A methionine, its flexible and oily side chain set on a helix near valine and leucine, marks the site we study on a YbaB/EbfC family nucleoid-associated protein from Micromonospora. The binder is a helical miniprotein of 84 residues. All structures and binding outcomes here are predictions, with no measured affinities behind them.

Target: MQPQQEPFGLEAFAQQTREMQERMQHVQDRLLAAEATGTAGDGLVSITLTAGGEVRQVFVDPSLADPARLGTLEELLAEAFTRANEAMRRLTDDGIRPLMQDLAWLTDRLPG

Starting binder: NKKKRKSEKIKELEEELEKLLAKFMRAVRAGEIFGLAILQILKVIIDLLQDIVELKPDDPEKVKVKAKAVKKLLKKVMKAFDKN

A model of the two together, with the target as the first chain:
């Protein structure tokens, strides 16, 4: 009778850890390429952010190019920026949460 | 000598874990909500799991201690992620 050539759980665990590394890289690549857009005023203003927090695009409807509407433009810009950041946070959180849950499951399999 | 080299590797992992926690806590205190920063920390945790598995087939007590430390770090990261 031969002794077990390697611990059963250890080799499978090592394979799963390597697969997790590959998933992590895929998630990182996807999030680094992600963009999120926030809108305000029913589309009169929109702002698109990159994952690094840079503004990629700002759209302002020409109807807001009126001195009498400057206060409204300022409010809509702030709102669109806030919504774009909220959208990026949700996109990022949704991308990370399944990975973190699976990592917790994987680490629970360690002895101890 | 094999046990001595494993002990030195374990100490290096512990130091890296402490540096990672400190880096994470600085980002949280600064009020930064960086999904990418969280992702970087998770990448280090995965690397530590791989190191533990590759280095510890013949020292189950140390694997147990290190596994507990990694689980504790991941729990702290998840808690911080949910709060921010």
């Amino acid at each position: 009778m031969q002794p077990q050539q390697e611990p059963f759980g250890l080799e499978a665990f090592a394979q799963q850890t390597r697969e997790m590394q590959e998933r992590m890289q895929h998630v990182q690549d996807r999030l680094l390429a992600a963009e999120a857009t926030g809108t305000a005023g029913d589309g009169l203003v929109s702002i698109t952010l990159t994952a690094g927090g840079e503004v990629r695009q700002v759209f302002v409807d020409p109807s807001l190019a009126d001195p009498a509407r400057l206060g409204t433009l300022e409010e809509l810009l702030a709102e669109a920026f806030t919504r774009a950041n909220e959208a990026m946070r949700r996109l990022t959180d949704d991308g990370i949460r399944p990975l973190m849950q699976d990592l917790a499951w994987l680490t629970d399999r360690l002895p101890g | 000598n094999k046990k001595k080299r494993k002990s030195e590797k374990i100490k290096e992992l512990e130091e890296e874990l402490e540096k990672l926690l400190a880096k994470f806590m600085r980002a949280v205190r600064a009020g930064e909500i960086f999904g990418l920063a969280i992702l970087q920390i998770l990448k280090v945790i995965i690397d530590l799991l791989q190191d533990i598995v590759e280095l510890k087939p013949d020292d189950p007590e140390k694997v147990k201690v290190k596994a507990k430390a990694v689980k504790k770090l991941l729990k702290k990261v998840m808690k911080a992620f949910d709060k921010n």

The binder's second helix lies along the target from Phe13 to Leu32, while its third follows the target from Asp93 to Gly112. Every substitution is in the binder and is made on the running best, initially the starting design.

## Mutant 1

Scoring of Leu36→Tyr, Ile45→Ala, Asp47→Asn and Lys64→Gln places the mutant below the running best in predicted binding. Tyr36 reaches target Gln28 and Asn47 hydrogen-bonds to target Gln21, but the short Ala45 gives up target Leu103. Lost hydrophobic packing may outweigh those gains.

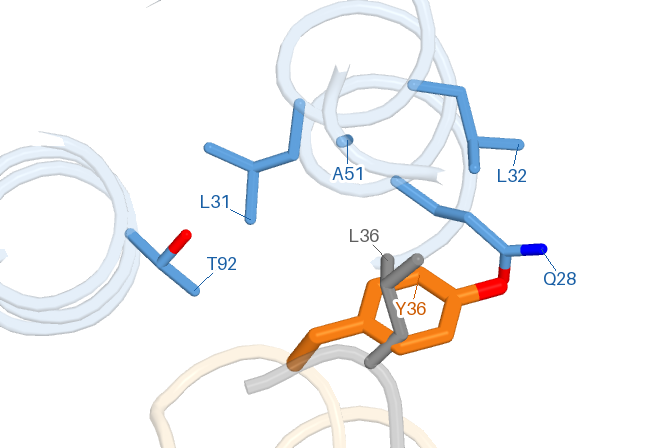
Leu36→Tyr near target Gln28, Leu31 and Leu32, with the old side chain gray, the new one orange and target residues blue. Throughout, dashed lines are the polar contacts of just the one model drawn; the text counts only contacts that most of the models share.

## Mutant 2

In this binder, Leu39→Phe with Leu49→Arg reduces predicted binding. Phe39 adds target Ile96 and Leu99 to its partners, and Arg49 hydrogen-bonds to target Thr17 and the backbone of Trp105 and Leu106. However, the binder shifts, and its Ile45 and Ile46 leave target Leu103, suggesting that the larger side chains fit only by displacing others.

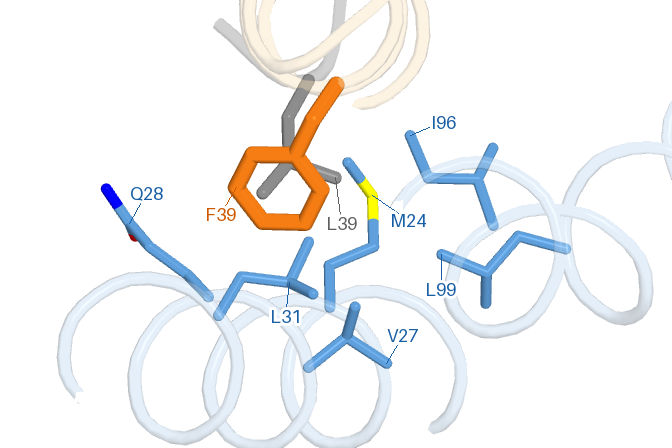
Leu39→Phe beside target Met24, Val27, Ile96 and Leu99.

## Mutant 3

The Lys43→Ile, Ala67→Met variant's computed affinity is higher than that of the running best. Ile43 trades a hydrogen bond to target Gln28 for packing against it, while keeping target Met24. Met67 extends beyond alanine's partner, target Leu110, to Pro111. Both plausibly bury more nonpolar surface, and both are carried forward.

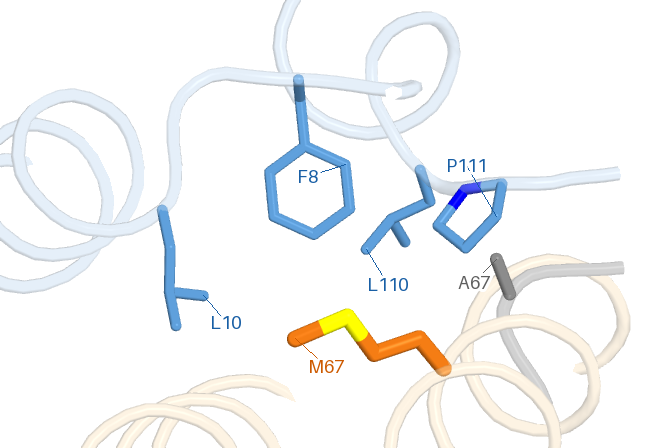
Ala67→Met near target Leu110 and Pro111.

## Mutant 4

Here is the prediction for Ile46→Tyr, Asp47→Tyr, Gln50→Leu and Glu54→Trp: binding is sharply down. Tyr47 forfeits a hydrogen bond to target Gln21, Tyr46 moves from that glutamine toward target Thr17, and Leu50 retains only Thr17. Trp54 reaches target Ala14, but so many rings may crowd this helical face.

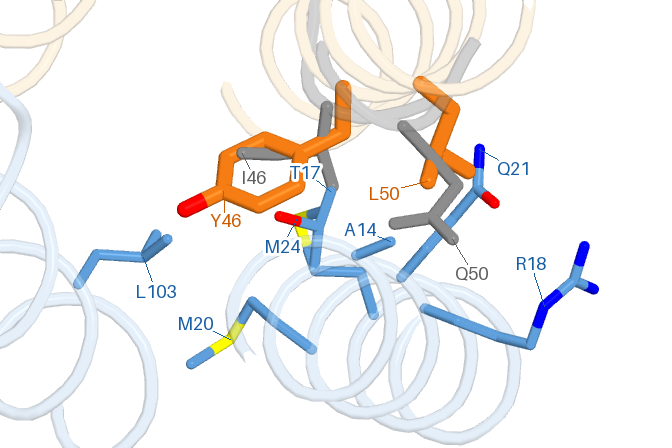
Ile46→Tyr and Gln50→Leu facing target Thr17, Met20, Gln21 and Met24.

## Mutant 5

Scoring of Ile46→Val with Gln50→Leu puts predicted binding about level with the running best. The smaller Val46 loses target Met20 and Leu103 but holds Met24, while Leu50 keeps target Thr17 and Arg18. The effects could be small or could cancel.

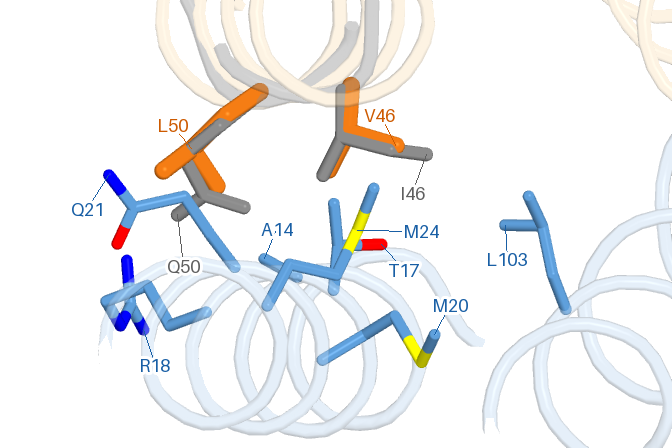
Ile46→Val and Gln50→Leu near target Thr17, Arg18, Gln21 and Met24.

## Mutant 6

Together, Leu42→Trp and Glu54→Gln greatly reduce modelled binding. Trp42 loses target Met100, and the binder's Ile46 slips off target Met20 and Leu103. Glu54 had only grazed target Arg18, so an ill-fitting indole ring is the likelier cause.

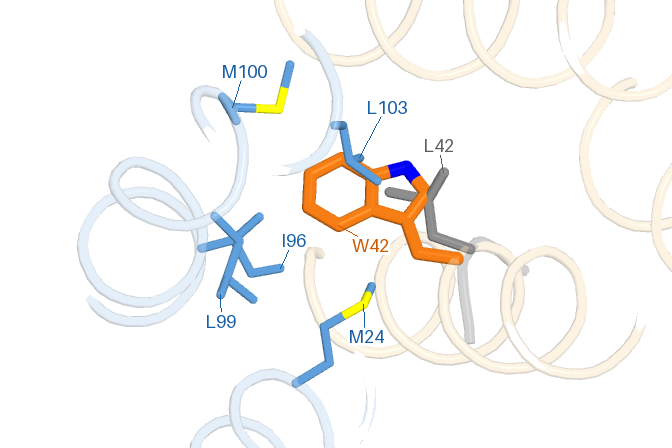
Leu42→Trp among target Met24, Met100 and Leu103.

## Mutant 7

The expected affinity of the Leu36→Ile, Ile43→Met variant is about the same as the running best's. Both keep their partners, with Ile36 adding target Leu32 and Met43 adding target Gln25. These positions appear to accept similar hydrophobic shapes.

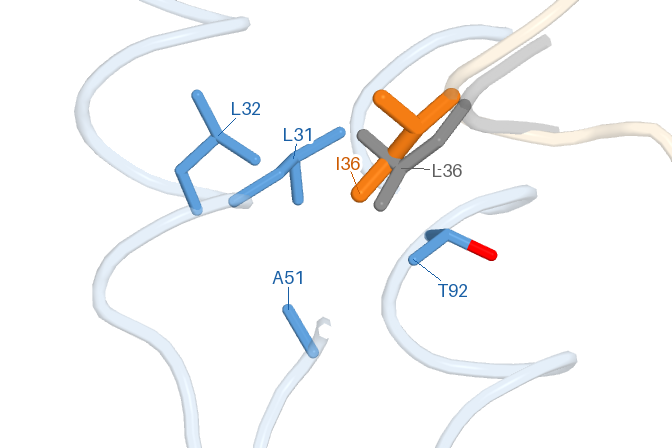
Leu36→Ile beside target Leu31, Leu32 and Thr92.

## Mutant 8

For Gln50→Leu with Lys66→Leu, the call is that predicted binding is up. Leu50 exchanges target Gln21 for Ala14, a suitably nonpolar partner, and keeps Thr17 and Arg18. Position 66 has no lasting target contact before or after, so any effect is probably indirect. Leu50 brought no net gain in mutant 5, leaving the credit uncertain. Both substitutions are kept.

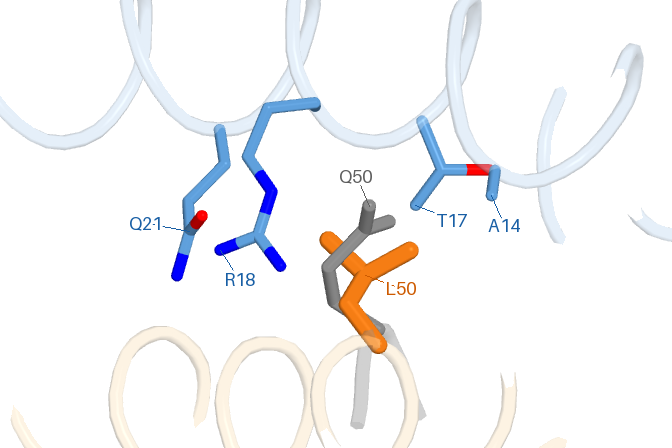
Gln50→Leu against target Ala14, Thr17 and Arg18.

## Mutant 9

Scoring of Leu36→Met, Gln40→Asp, Asp47→Lys and Lys64→Glu places predicted binding above the running best. Met36 trades target Gln28 for Thr92 while holding Leu31 and Leu32, and Asp40 now hydrogen-bonds to that glutamine. Glu64 settles against target Pro111, though Lys47 loses the bond to target Gln21. Better-matched partners may explain the gain, and all four go forward.

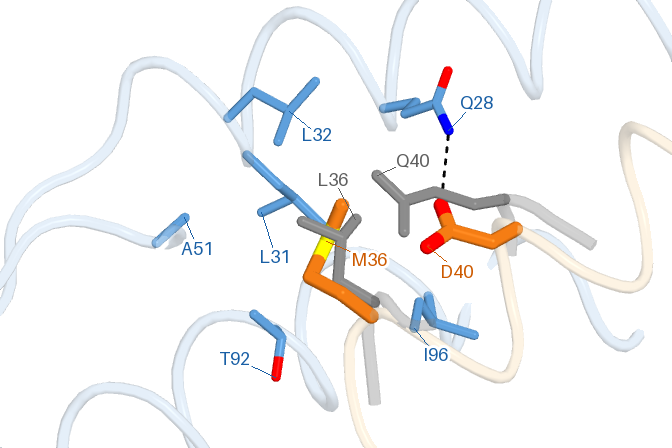
Leu36→Met and Gln40→Asp near target Gln28, Leu31, Leu32 and Thr92.

## Mutant 10

In this binder, Ile46→Val, Lys47→Asp, Leu50→Phe and Glu54→Ala leave predicted binding essentially unaltered. Asp47 restores the hydrogen bond to target Gln21, which Phe50 also touches. Val46 loses target Leu106, and Ala54 cannot keep glutamate's salt bridge to target Arg18. Gains and losses seem to balance.

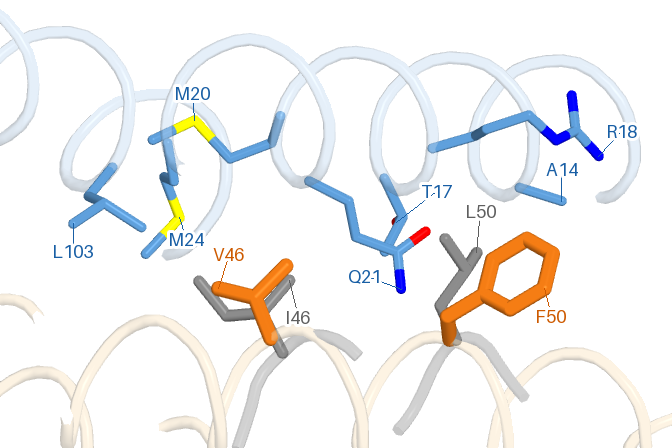
Ile46→Val and Leu50→Phe facing target Thr17, Arg18, Met20 and Met24.

## Mutant 11

With Phe34→Trp, Leu42→Gln, Glu64→Lys and Val70→Ile, computed affinity is far lower than the running best's. Positions 34, 64 and 70 lose target Arg89, Pro111 and Leu110, respectively. Gln42 still touches target Met24 and Leu103, but burying a polar amide between oily residues is probably costly.

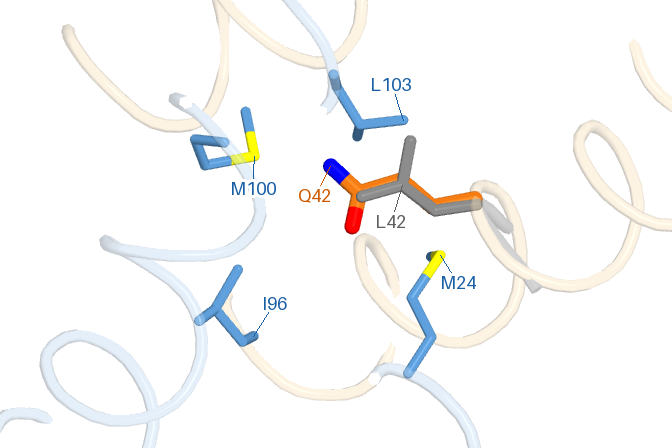
Leu42→Gln between target Met24 and Leu103.

## Mutant 12

The prediction for Met36→Leu, Leu39→Trp, Leu49→Ile and Phe81→Lys is that binding is steeply down. Trp39 and Ile49 gain contacts, while Leu36 keeps only target Leu31. Lys81 forms a salt bridge with target Asp93 but abandons the ring's packing on Ile96 and Arg97. That exchange, or crowding by Trp39, could be responsible.

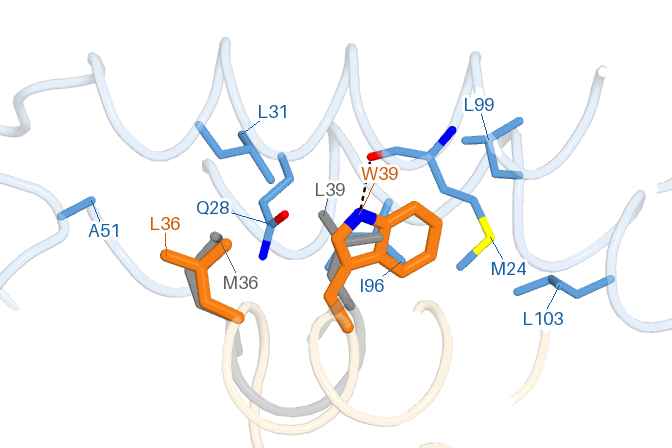
Leu39→Trp and Met36→Leu near target Met24, Gln28, Leu31 and Ile96.

## Mutant 13

Scoring of Val28→Lys with Val53→Leu leaves predicted binding roughly level with the running best. Binder position 28 stays clear of the target. Leu53 moves from target Leu10 to Phe13 and Ala14, apparently an even exchange of nonpolar partners.

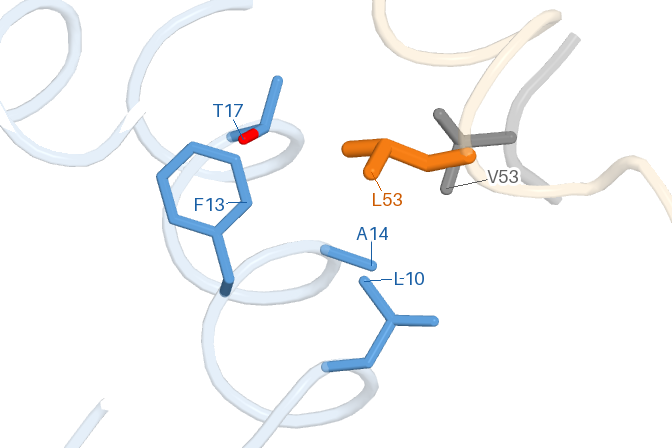
Val53→Leu near target Leu10, Phe13 and Ala14.

## Mutant 14

Combining Phe34→Thr, Leu42→Met, Val53→Leu and Asn84→His does not appreciably alter modelled binding. Thr34 loses target Arg89, while His84 hydrogen-bonds to it and to target Asp93. Met42 adds target Leu99 and Met100, and Leu53 behaves as before. The added contacts bring no net benefit.

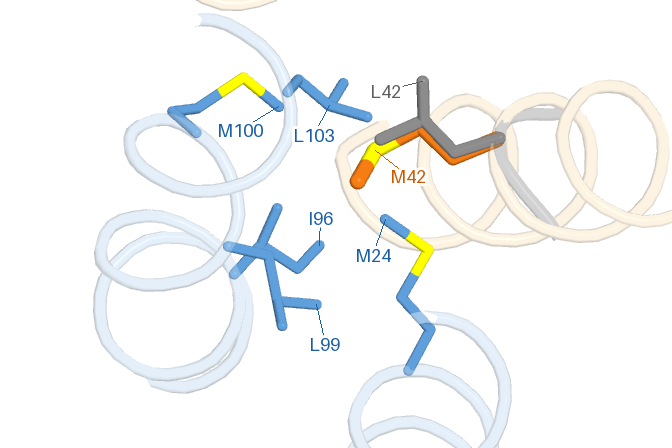
Leu42→Met among target Met24, Leu99, Met100 and Leu103.

## Mutant 15

The Leu42→Met, Val53→Gln variant's expected affinity is lower than the running best's. Met42 has the same partners as in mutant 14, which casts suspicion on Gln53. It leaves target Leu10 and hydrogen-bonds to target Thr17, perhaps poor compensation for lost hydrophobic contact.

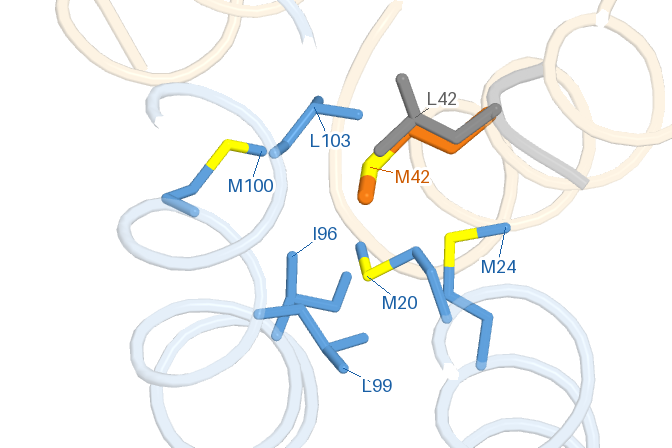
Leu42→Met near target Met20, Met24, Met100 and Leu103.

## Mutant 16

Here is the call for Phe34→Tyr with Glu64→Gln: predicted binding is flat. Tyr34 still rests on target Arg89 and Gln64 on target Pro111, suggesting that neither the added hydroxyl nor the lost charge matters much.

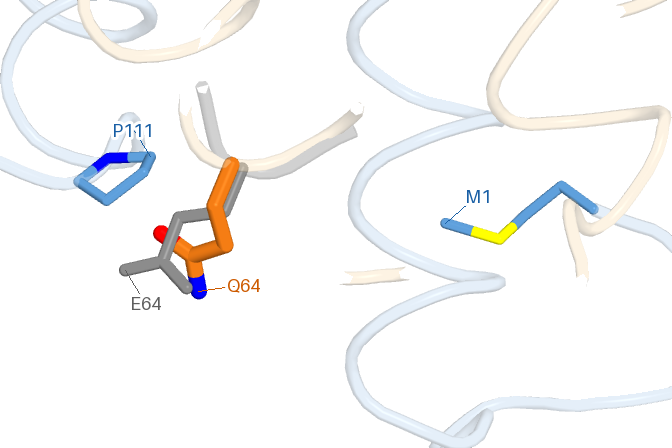
Glu64→Gln near target Met1 and Pro111.

## Mutant 17

Scoring of Met36→Val, Met67→Phe, Lys68→Arg and Phe81→Met puts predicted binding far below the running best. Val36 keeps only target Leu32, Phe67 swaps target Pro111 for Leu10 and Phe13, and Arg68 also leaves Pro111. Met81 loses target Ile96 and Met100. As in mutant 12, a large drop accompanies removal of the Phe81 ring, though other substitutions may share the blame.

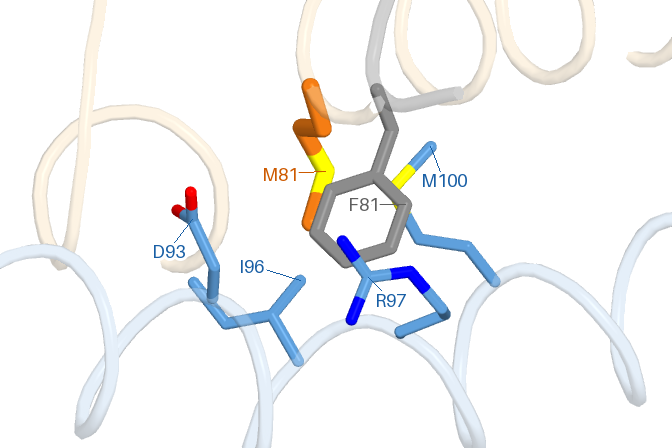
Phe81→Met beside target Asp93, Ile96, Arg97 and Met100.

## Mutant 18

In this binder, Phe34→Thr, Leu42→Phe, Leu50→Val and Asn84→His make little difference to computed binding. Thr34 and His84 repeat their earlier trade. Phe42 exchanges target Met24 for Met100 while keeping Leu103, and Val50 loses target Ala14 but holds Thr17 and Arg18. Position 42 can therefore accommodate a ring smaller than tryptophan's.

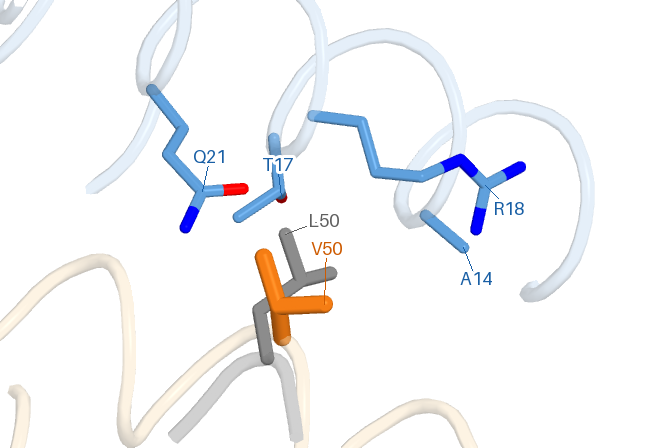
Leu50→Val near target Ala14, Thr17 and Arg18.

## Mutant 19

For Leu42→Met with Leu49→Tyr, predicted affinity is much lower than the running best's. Leu49 only brushed target Leu110, whereas Tyr49 lies against it and hydrogen-bonds to the backbone of Pro111. Met42 now loses target Leu103. Since Met42 was tolerated in mutant 14, the tyrosine may be disturbing the packing.

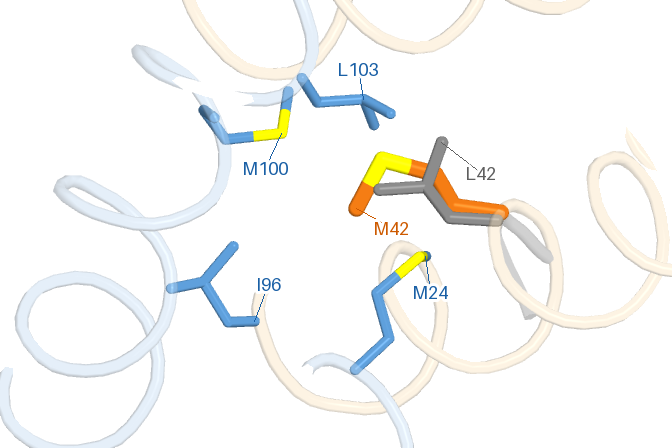
Leu42→Met near target Met24, Met100 and Leu103.

## What the target wants

The best design overall is mutant 9, which also carries the substitutions of mutants 3 and 8. It is predicted to bind far better than the starting design, with a confidently modelled interface.

Final binder: NKKKRKSEKIKELEEELEKLLAKFMRAVRAGEIFGMAILDILIVIIKLLLDIVELKPDDPEKVEVLMKAVKKLLKKVMKAFDKN

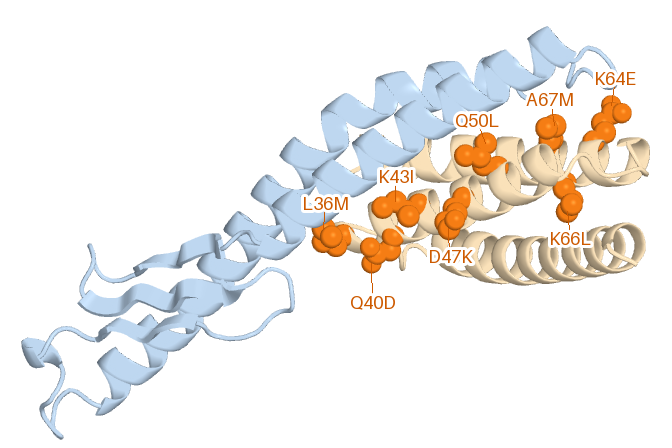
The final complex, with the target pale blue, the binder pale orange and side chains that differ from the start as orange spheres.

The predictions favor a continuous hydrophobic stripe along the binder's second helix. Leu39, Leu42, Ile43 and Ile46 surround target Met24, flanked by Met36 on target Leu31 and Leu32 and by nonpolar residues at 50 and 53. On the third helix, they favor Met67 against target Leu110 and Pro111, and Phe81 over target Ile96 and Met100. Polar groups serve at the margins, where binder Asp40 meets target Gln28 and binder Lys71 bonds to the backbone of the target's tail.

Binder positions 34, 43, 50 and 84 appear flexible. The predictions argue against aromatic rings at 39, tryptophan at 42, tyrosine at 46, glutamine at 42 or 53, and replacing Leu49 or Phe81, although each was tried only alongside other substitutions. Above all, avoid gaining a hydrogen bond or salt bridge at the expense of well-fitted hydrophobic packing along Met24 and Leu103 of the target, unless other packing takes its place.